The target was a GntR family transcriptional regulator from Thermotogota.

Target sequence: MWFGIDFHSSKPIYEQIKEKIKLLILSGKLREGDFVPSIRSLAENLEVNLNTVARAYRELVQEGVLEVKRGEGYIVSKVNMEKLQTQLEEKLRKVLEDCKKAGIPLERVLKLSKEVFGGDE

Starting minibinder sequence: DYDYYYYLFGDEDADYYAYYLVRGIDDIFGLGDDGDDDYNEKFDEKFRSLLRIGPDEFRAKFVAAVDAGSTTAESYAAVRAVLLDILAAQ

This is the structural model for those sequences.
Amino acid sequence: MWFGIDFHSSKPIYEQIKEKIKLLILSGKLREGDFVPSIRSLAENLEVNLNTVARAYRELVQEGVLEVKRGEGYIVSKVNMEKLQTQLEEKLRKVLEDCKKAGIPLERVLKLSKEVFGGDE
Amino acid sequence: DYDYYYYLFGDEDADYYAYYLVRGIDDIFGLGDDGDDDYNEKFDEKFRSLLRIGPDEFRAKFVAAVDAGSTTAESYAAVRAVLLDILAAQ
């Protein structure tokens, strides 16, 4: 329905929820003014604790990604798309730095990148 | 058993009041500092302690605080004060 959760990841579930919502916004699948699911509906869909979803939503409101309105629920706010993209780029940079430290050749990084982006068509 | 938001606030307003409740409990009790290990258990423990004054009294005080503010910041300031008052009475 919305996205999946990796229950075996070391990344906390509430962080996964936040990141998946930010990716939906960056990709244009969620836009300013769109509703996200209620806390109950998303918790049921993902089979996670209500408090986990509520925490993720509260943090997204404090980051300016969502806003909450009486009787309507949680809505995508007017977000700084450049900031969201920069956050994602910083994650990529850290991974690339680790690849470099591990001795992975640039040619292999480029090959993998072409494989991943080549599926965009 | 953990559906307190919807019992206290009803389906239409549960999401709205949940924002203030989670923010208040997280801030007052310092939850989430060390990831999401036992976060949900700690949250439920603190929430139940607030409900010791009775669910109807908690709802009346909490809703009045949220509704008193014209902005999110004003509503949260009133919520924080009410939660601290409830704890002090215990």

All structures were computed rather than measured, so every effect on binding should be read as a prediction.

The first mutant combined V22G and L50F, and its predicted binding rose above that of the starting design. Val22, in binder helix 2, had rested against target Ala54 and Arg58, whereas glycine only grazed Arg58. Binder Tyr39 gained a hydrogen bond to that arginine, and binder Asp26 lost its packing there but kept its salt bridge. Position 50, in helix 3, made no lasting target contact with either side chain. Removing the valine may have let Arg58 settle among polar partners, although the two substitutions were not separated. This mutant became the template.

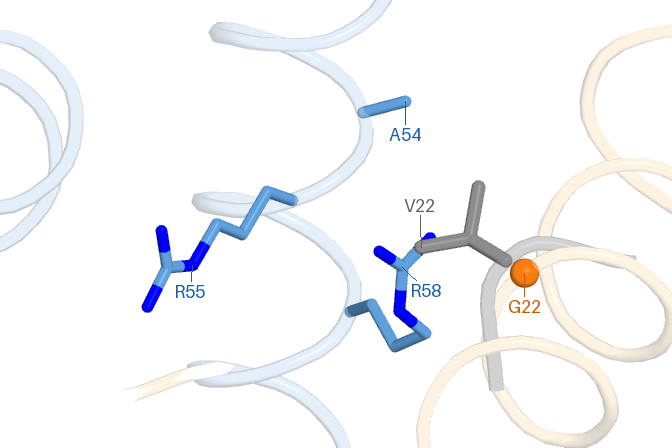
V22G beside target Ala54, Arg55 and Arg58, with the old side chain in gray, the new one in orange and target residues in blue. Throughout, dashed lines are the polar contacts of just the one model drawn; a bond that most other predictions lack is treated as absent in the text.

Modeling suggested that, with D26L and D44E, the binder lost much of its affinity. In helix 2, Leu26 still lay against target Arg58 but could not form the salt bridge that aspartate had made. In helix 3, Glu44 preserved the hydrogen bond to target Asn51. The lost charge pairing was therefore the likelier cause, though a cost from the longer glutamate could not be excluded.

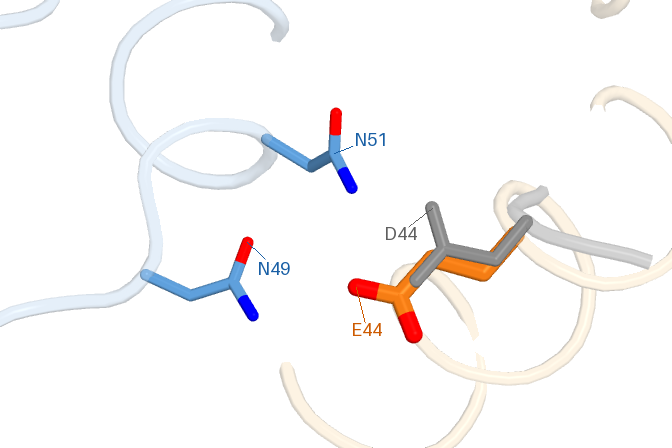
D44E with target Asn49 and Asn51.

With Y16F and Y19M in place, the binder appeared to bind far more weakly than the template. These helix 2 tyrosines had covered a partly nonpolar target surface, Tyr16 meeting Val68, Lys69 and Arg70, and Tyr19 meeting Arg58, Val61 and Val68. Phe16 lost Lys69, and Met19 retained only Val68. A new contact between binder Tyr2 and target Ile39 evidently did not compensate. A flexible methionine probably covered this patch less well than a broad ring, but the share of each substitution was unknown.

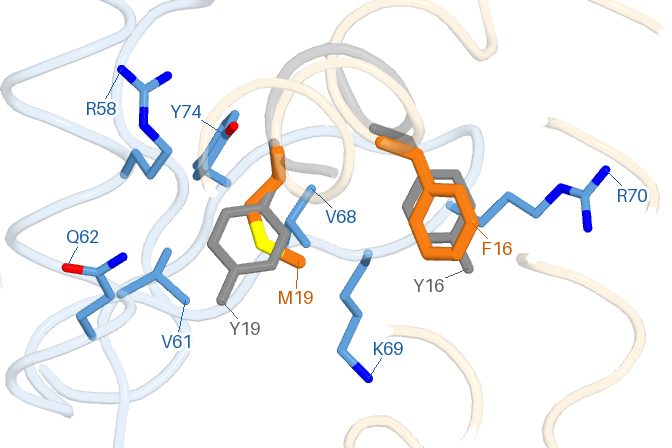
Y19M and Y16F with target residues including Arg58, Val61, Val68, Lys69 and Arg70.

In the Y39D mutant, interaction with the target was predicted to be disfavored. Tyr39, in helix 3, had lain against target Arg55 and hydrogen-bonded to Arg58. Aspartate kept neither contact, despite its complementary charge, and was probably too short to reach. Farther away, binder Asp11 lost its salt bridge to target Arg40, and binder Asp15 lost contact with target Ser38.

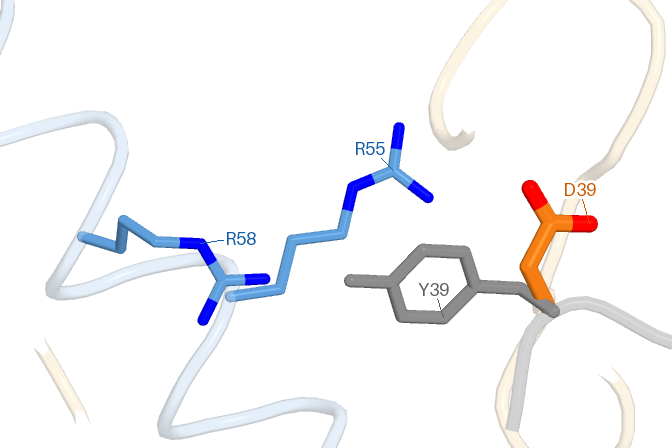
Y39D with target Arg55 and Arg58.

The D34L mutant's affinity was estimated to be higher than the template's. Asp34, in the loop before helix 3, had only brushed target Arg55, whereas Leu34 hydrogen-bonded to it through the backbone. Binder Asp36 added contact with target Ile13 and a hydrogen bond to the backbone of Tyr14. Binder Asn40 traded its packing against target Asn49 for a hydrogen bond to Asn51, which binder Asp44 released. Because the new bond at position 34 used the main chain, the gain probably reflected a better-seated loop rather than hydrophobic contact. D34L was carried forward into the template.

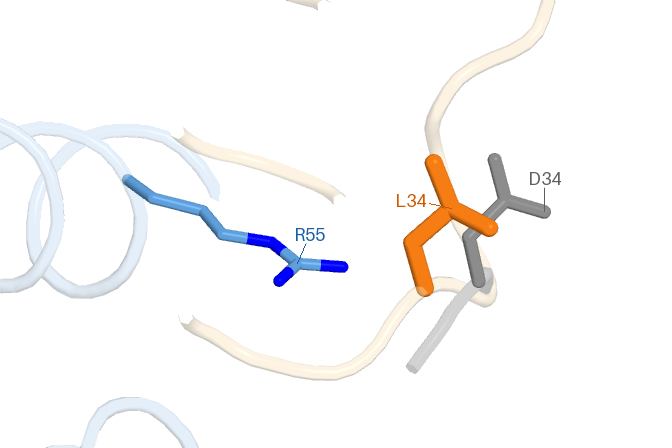
D34L with target Arg55.

Introducing E12Y and G22E lowered predicted binding. Tyr12, in the loop before helix 2, settled against target Gly71, which glutamate had scarcely reached. Glu22 restored contact with target Ala54 and Arg58 but formed no salt bridge. Binder Tyr19 also gained a backbone hydrogen bond to target Tyr74, so the contacts did not explain the decline. A side chain at position 22 may have crowded Arg58, consistent with the earlier removal of valine, but Tyr12 could also have been responsible.

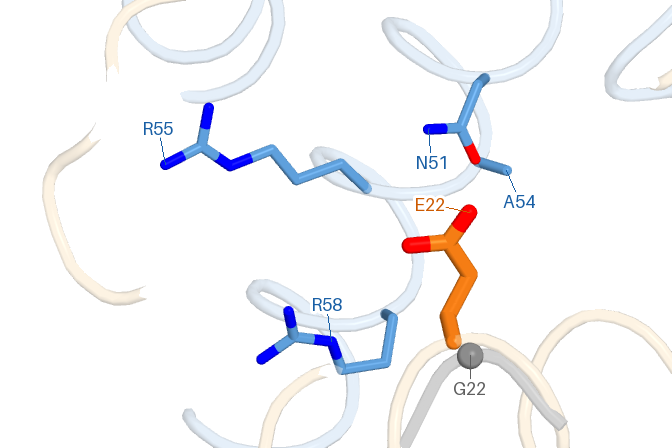
G22E with target Asn51, Ala54, Arg55 and Arg58.

Modeling indicated that N40E cost the binder affinity. Asn40, in helix 3, had hydrogen-bonded to target Asn51 and Thr52. Glutamate instead leaned against and hydrogen-bonded to target Asn49, while binder Asp44 regained Asn51. A short amide that can both donate and accept hydrogen bonds seemed to suit this neutral polar site better than a longer carboxylate.

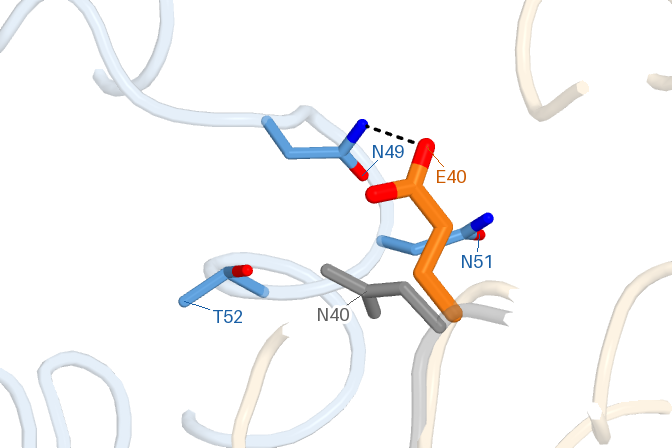
N40E with target Asn49, Asn51 and Thr52.

Carrying D38E and D44N, the binder appeared to match the template in affinity. Both positions lay in helix 3, and position 38 stayed clear of the target. Asn44 formed a hydrogen bond to target Asn51, while binder Asn40 gave up its own and returned to Asn49. Asn51 had in effect changed partners, which may explain the absence of a net gain. The template was kept.

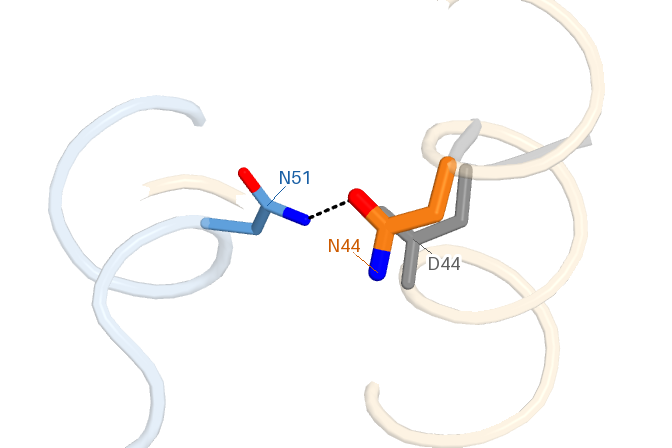
D44N with target Asn51.

With Y2N and D3W, both in helix 1, the modeled interaction was essentially unaffected. Tyr2 had lain across target Asn49, Leu50 and Asn51. Asparagine stayed against the latter two and added hydrogen bonds to Asn49 and Asn51. Trp3 lost the salt bridge that aspartate had made with target Arg40 and found no replacement. Either that bridge mattered little or the new hydrogen bonds offset its loss.

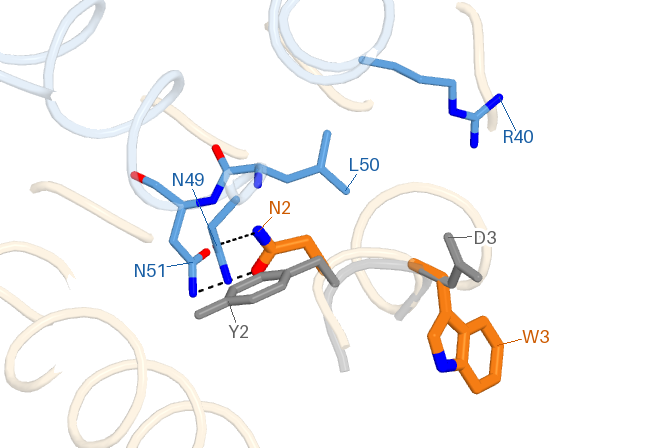
Y2N and D3W with target Arg40, Asn49, Leu50 and Asn51.

The affinity of the L31R and D36N mutant was estimated to be far below the template's. Leu31, in the loop after helix 2, had lightly touched target Arg55, and arginine made no stable contact. Asp36, in helix 3, had sat against target Pro12 and Ile13 and accepted hydrogen bonds from the backbone of Ile13 and Tyr14. Asn36 kept only the packing with Ile13. Those lost bonds were one possible cause, and another was the more positive binder surface facing Arg55.

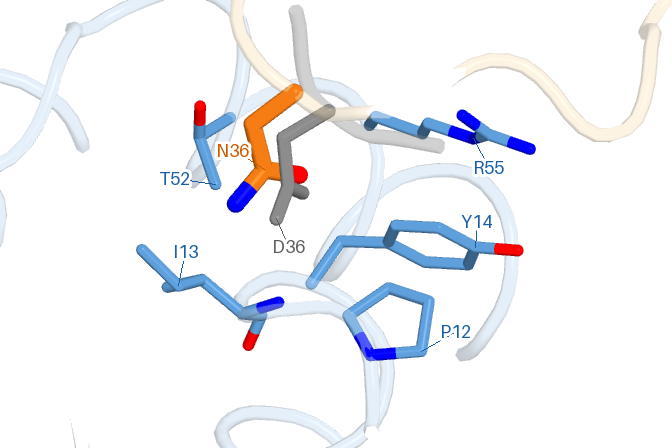
D36N with target Pro12, Ile13, Tyr14, Thr52 and Arg55.

When D36E and Y39K were made together, predicted binding fell sharply. Glu36 preserved the backbone hydrogen bonds to target Ile13 and Tyr14 and added packing against Tyr14. Lys39 still touched target Arg55, but it lost the hydrogen bond to Arg58 and brought a positive charge close to both arginines. Repulsion at position 39 was the more plausible cause, particularly as replacing Tyr39 alone had already been unfavorable.

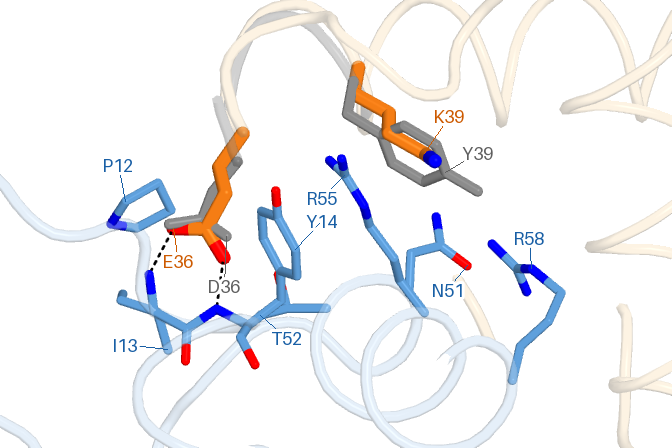
D36E and Y39K with target residues including Ile13, Tyr14, Arg55 and Arg58.

Modeling suggested that the binder retained its affinity upon V63I. Neither side chain at this helix 4 position made a lasting target contact, so a conservative change had little means of affecting the interface.

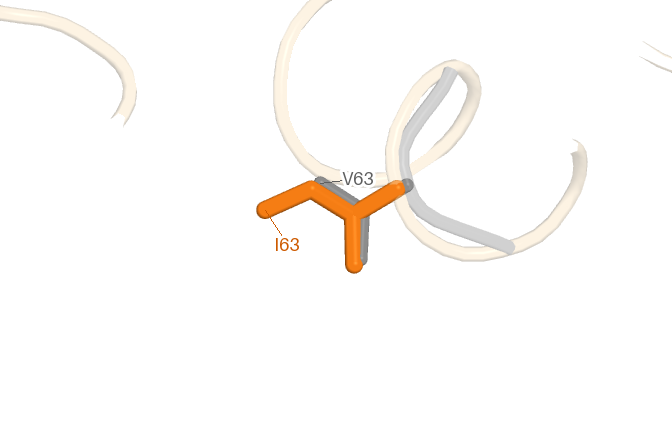
V63I, with no target residue near enough to be drawn.

With A18V and D36G in place, the binder appeared to bind about as well as the template. In helix 2, Val18 grazed target Ile39 and Arg58, as alanine had, and also reached Ala54. Gly36 lost all of the aspartate's contacts with target Pro12, Ile13 and Tyr14. Unless valine compensated, those contacts were dispensable. This weakened the case that lost hydrogen bonds alone explained the L31R and D36N result, and cast more suspicion on Arg31.

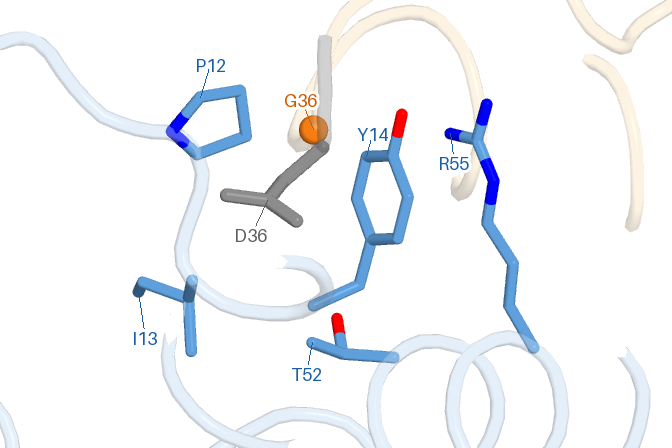
D36G with target Pro12, Ile13, Tyr14, Thr52 and Arg55.

Under D26E, the predicted interaction was little changed. Glutamate maintained the salt bridge to target Arg58, although its extra length brought it near the like-charged target Glu59. Set beside the mutant containing Leu26, this suggested that negative charge mattered more here than exact side-chain length.

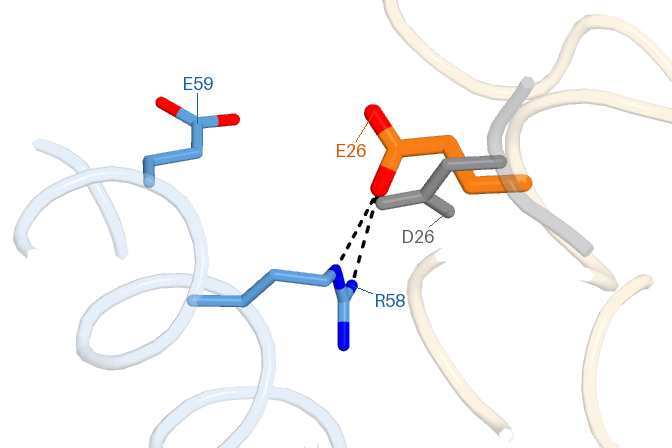
D26E with target Arg58 and Glu59.

The affinity of the single D44N mutant was estimated to be close to the template's. Asp44 had no persistent target contact in the template, and Asn44 again took over the hydrogen bond to target Asn51 from binder Asn40. The same exchange had accompanied several other mutants regardless of outcome, so which residue held Asn51 seemed unimportant.

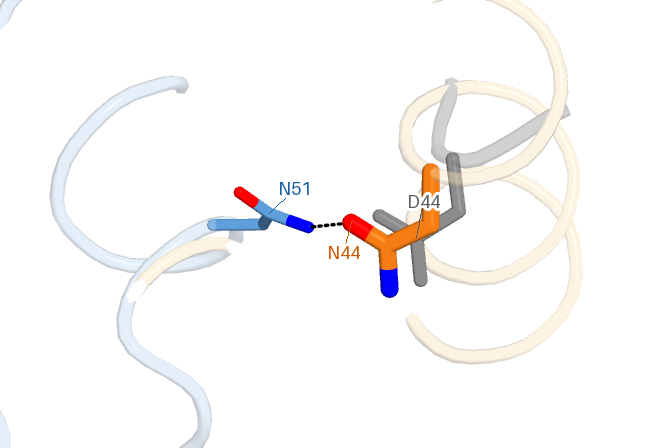
D44N with target Asn51.

Making D13G left predicted binding about where it was. Asp13, in helix 2, had only skimmed target Arg70 and Gly71, and glycine lost even that. Binder Tyr2 gained contact with target Ile39 and Ala54, and binder Arg23 formed a hydrogen bond to target Gln62, without net benefit. The aspartate was probably too peripheral to contribute much.

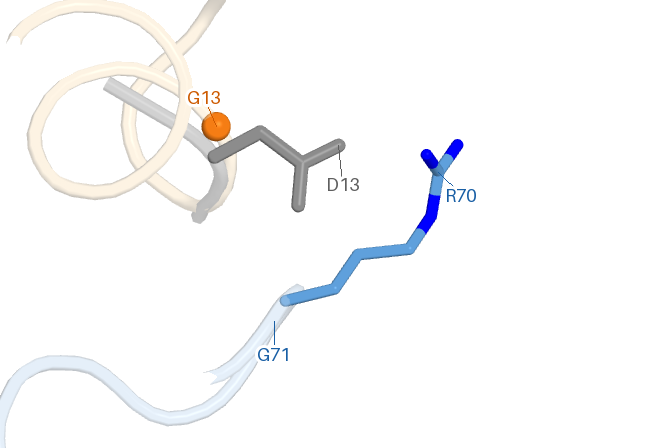
D13G with target Arg70 and Gly71.

Modeling suggested that G35F and N40T together reduced affinity. Loop residue Gly35 had made only glancing contact with target Arg55, whereas phenylalanine lay against target Pro12 and Tyr14. Thr40 touched target Asn49 and Asn51 but lost the hydrogen bonds to Asn51 and Thr52. The Thr52 bond had also disappeared with N40E and had survived in the neutral mutants, making its loss a plausible cause. Replacing a flexible loop glycine may have contributed as well.

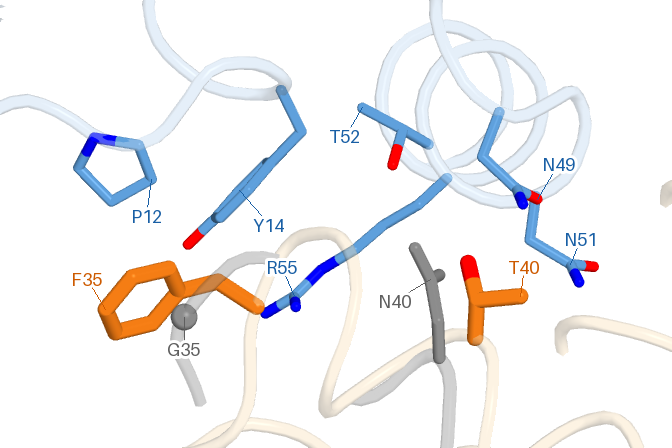
N40T and G35F with target Pro12, Tyr14, Asn49, Asn51, Thr52 and Arg55.

With E12Y and Y39E in place, the binder appeared to fall far short of the template in affinity. Tyr12 again rested on target Gly71. Glu39 remained against target Arg55 and hydrogen-bonded to Asn51, but it lost the bond to Arg58 and formed no salt bridge with either arginine. Every replacement of Tyr39 had thus lost that bond and accompanied a decline, whatever its charge. Tyr12 occurred only in unfavorable double mutants, so its own effect remained unresolved.

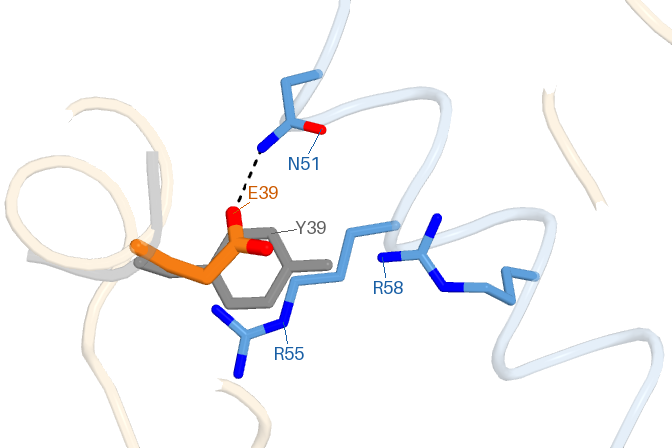
Y39E with target Asn51, Arg55 and Arg58.

The best design overall was the template carrying V22G, L50F and D34L. It was predicted to bind better than the starting design, and its interface was modeled with confidence.

Final sequence: DYDYYYYLFGDEDADYYAYYLGRGIDDIFGLGDLGDDDYNEKFDEKFRSFLRIGPDEFRAKFVAAVDAGSTTAESYAAVRAVLLDILAAQ

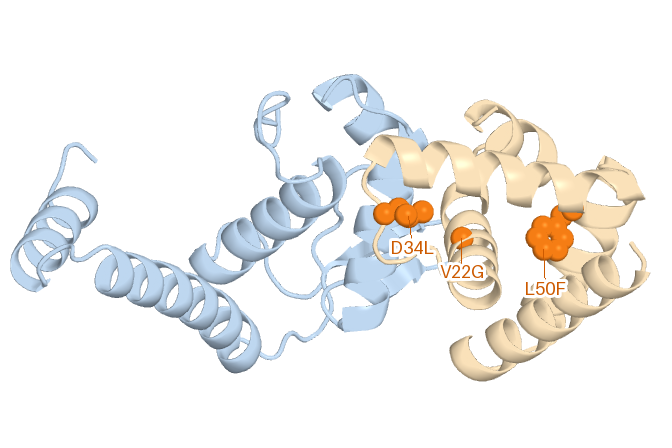
The final complex, with the target in pale blue, the binder in pale orange and side chains that differ from the start as orange spheres.

The predictions favored a binder organized around target Arg55 and Arg58. The clearest preference was for tyrosine at binder position 39, with its ring against Arg55 and a hydrogen bond to Arg58. An acidic residue at position 26, either aspartate or glutamate, paired with Arg58, while the backbone of Gly32 and Leu34 held Arg55. Glycine at 22 appeared suitable, although it was never separated from Phe50. On either side, the models favored tyrosines at 16 and 19, covering the target surface around Val61 and Val68, and asparagine at 40, bonded to target Thr52.

Other binder contacts were present in the final model but never altered: Tyr6 and Asp11 with target Arg40, Asp15 with Ile39 and Tyr74, Tyr17 and Asp67 with Arg70, and Phe43 with Asn51. Binder positions 13, 38, 44 and 63 tolerated the changes tried, as did 2, 3, 18 and 36 in particular combinations. The predictions argued against adding positive charge near Arg55 and Arg58, removing the acid at 26, replacing Tyr39 even with an acid, trimming the 16 and 19 pair, or exchanging Asn40. Added bulk at 12, 22 or 35 made new contacts, but none of the mutants carrying it improved predicted binding.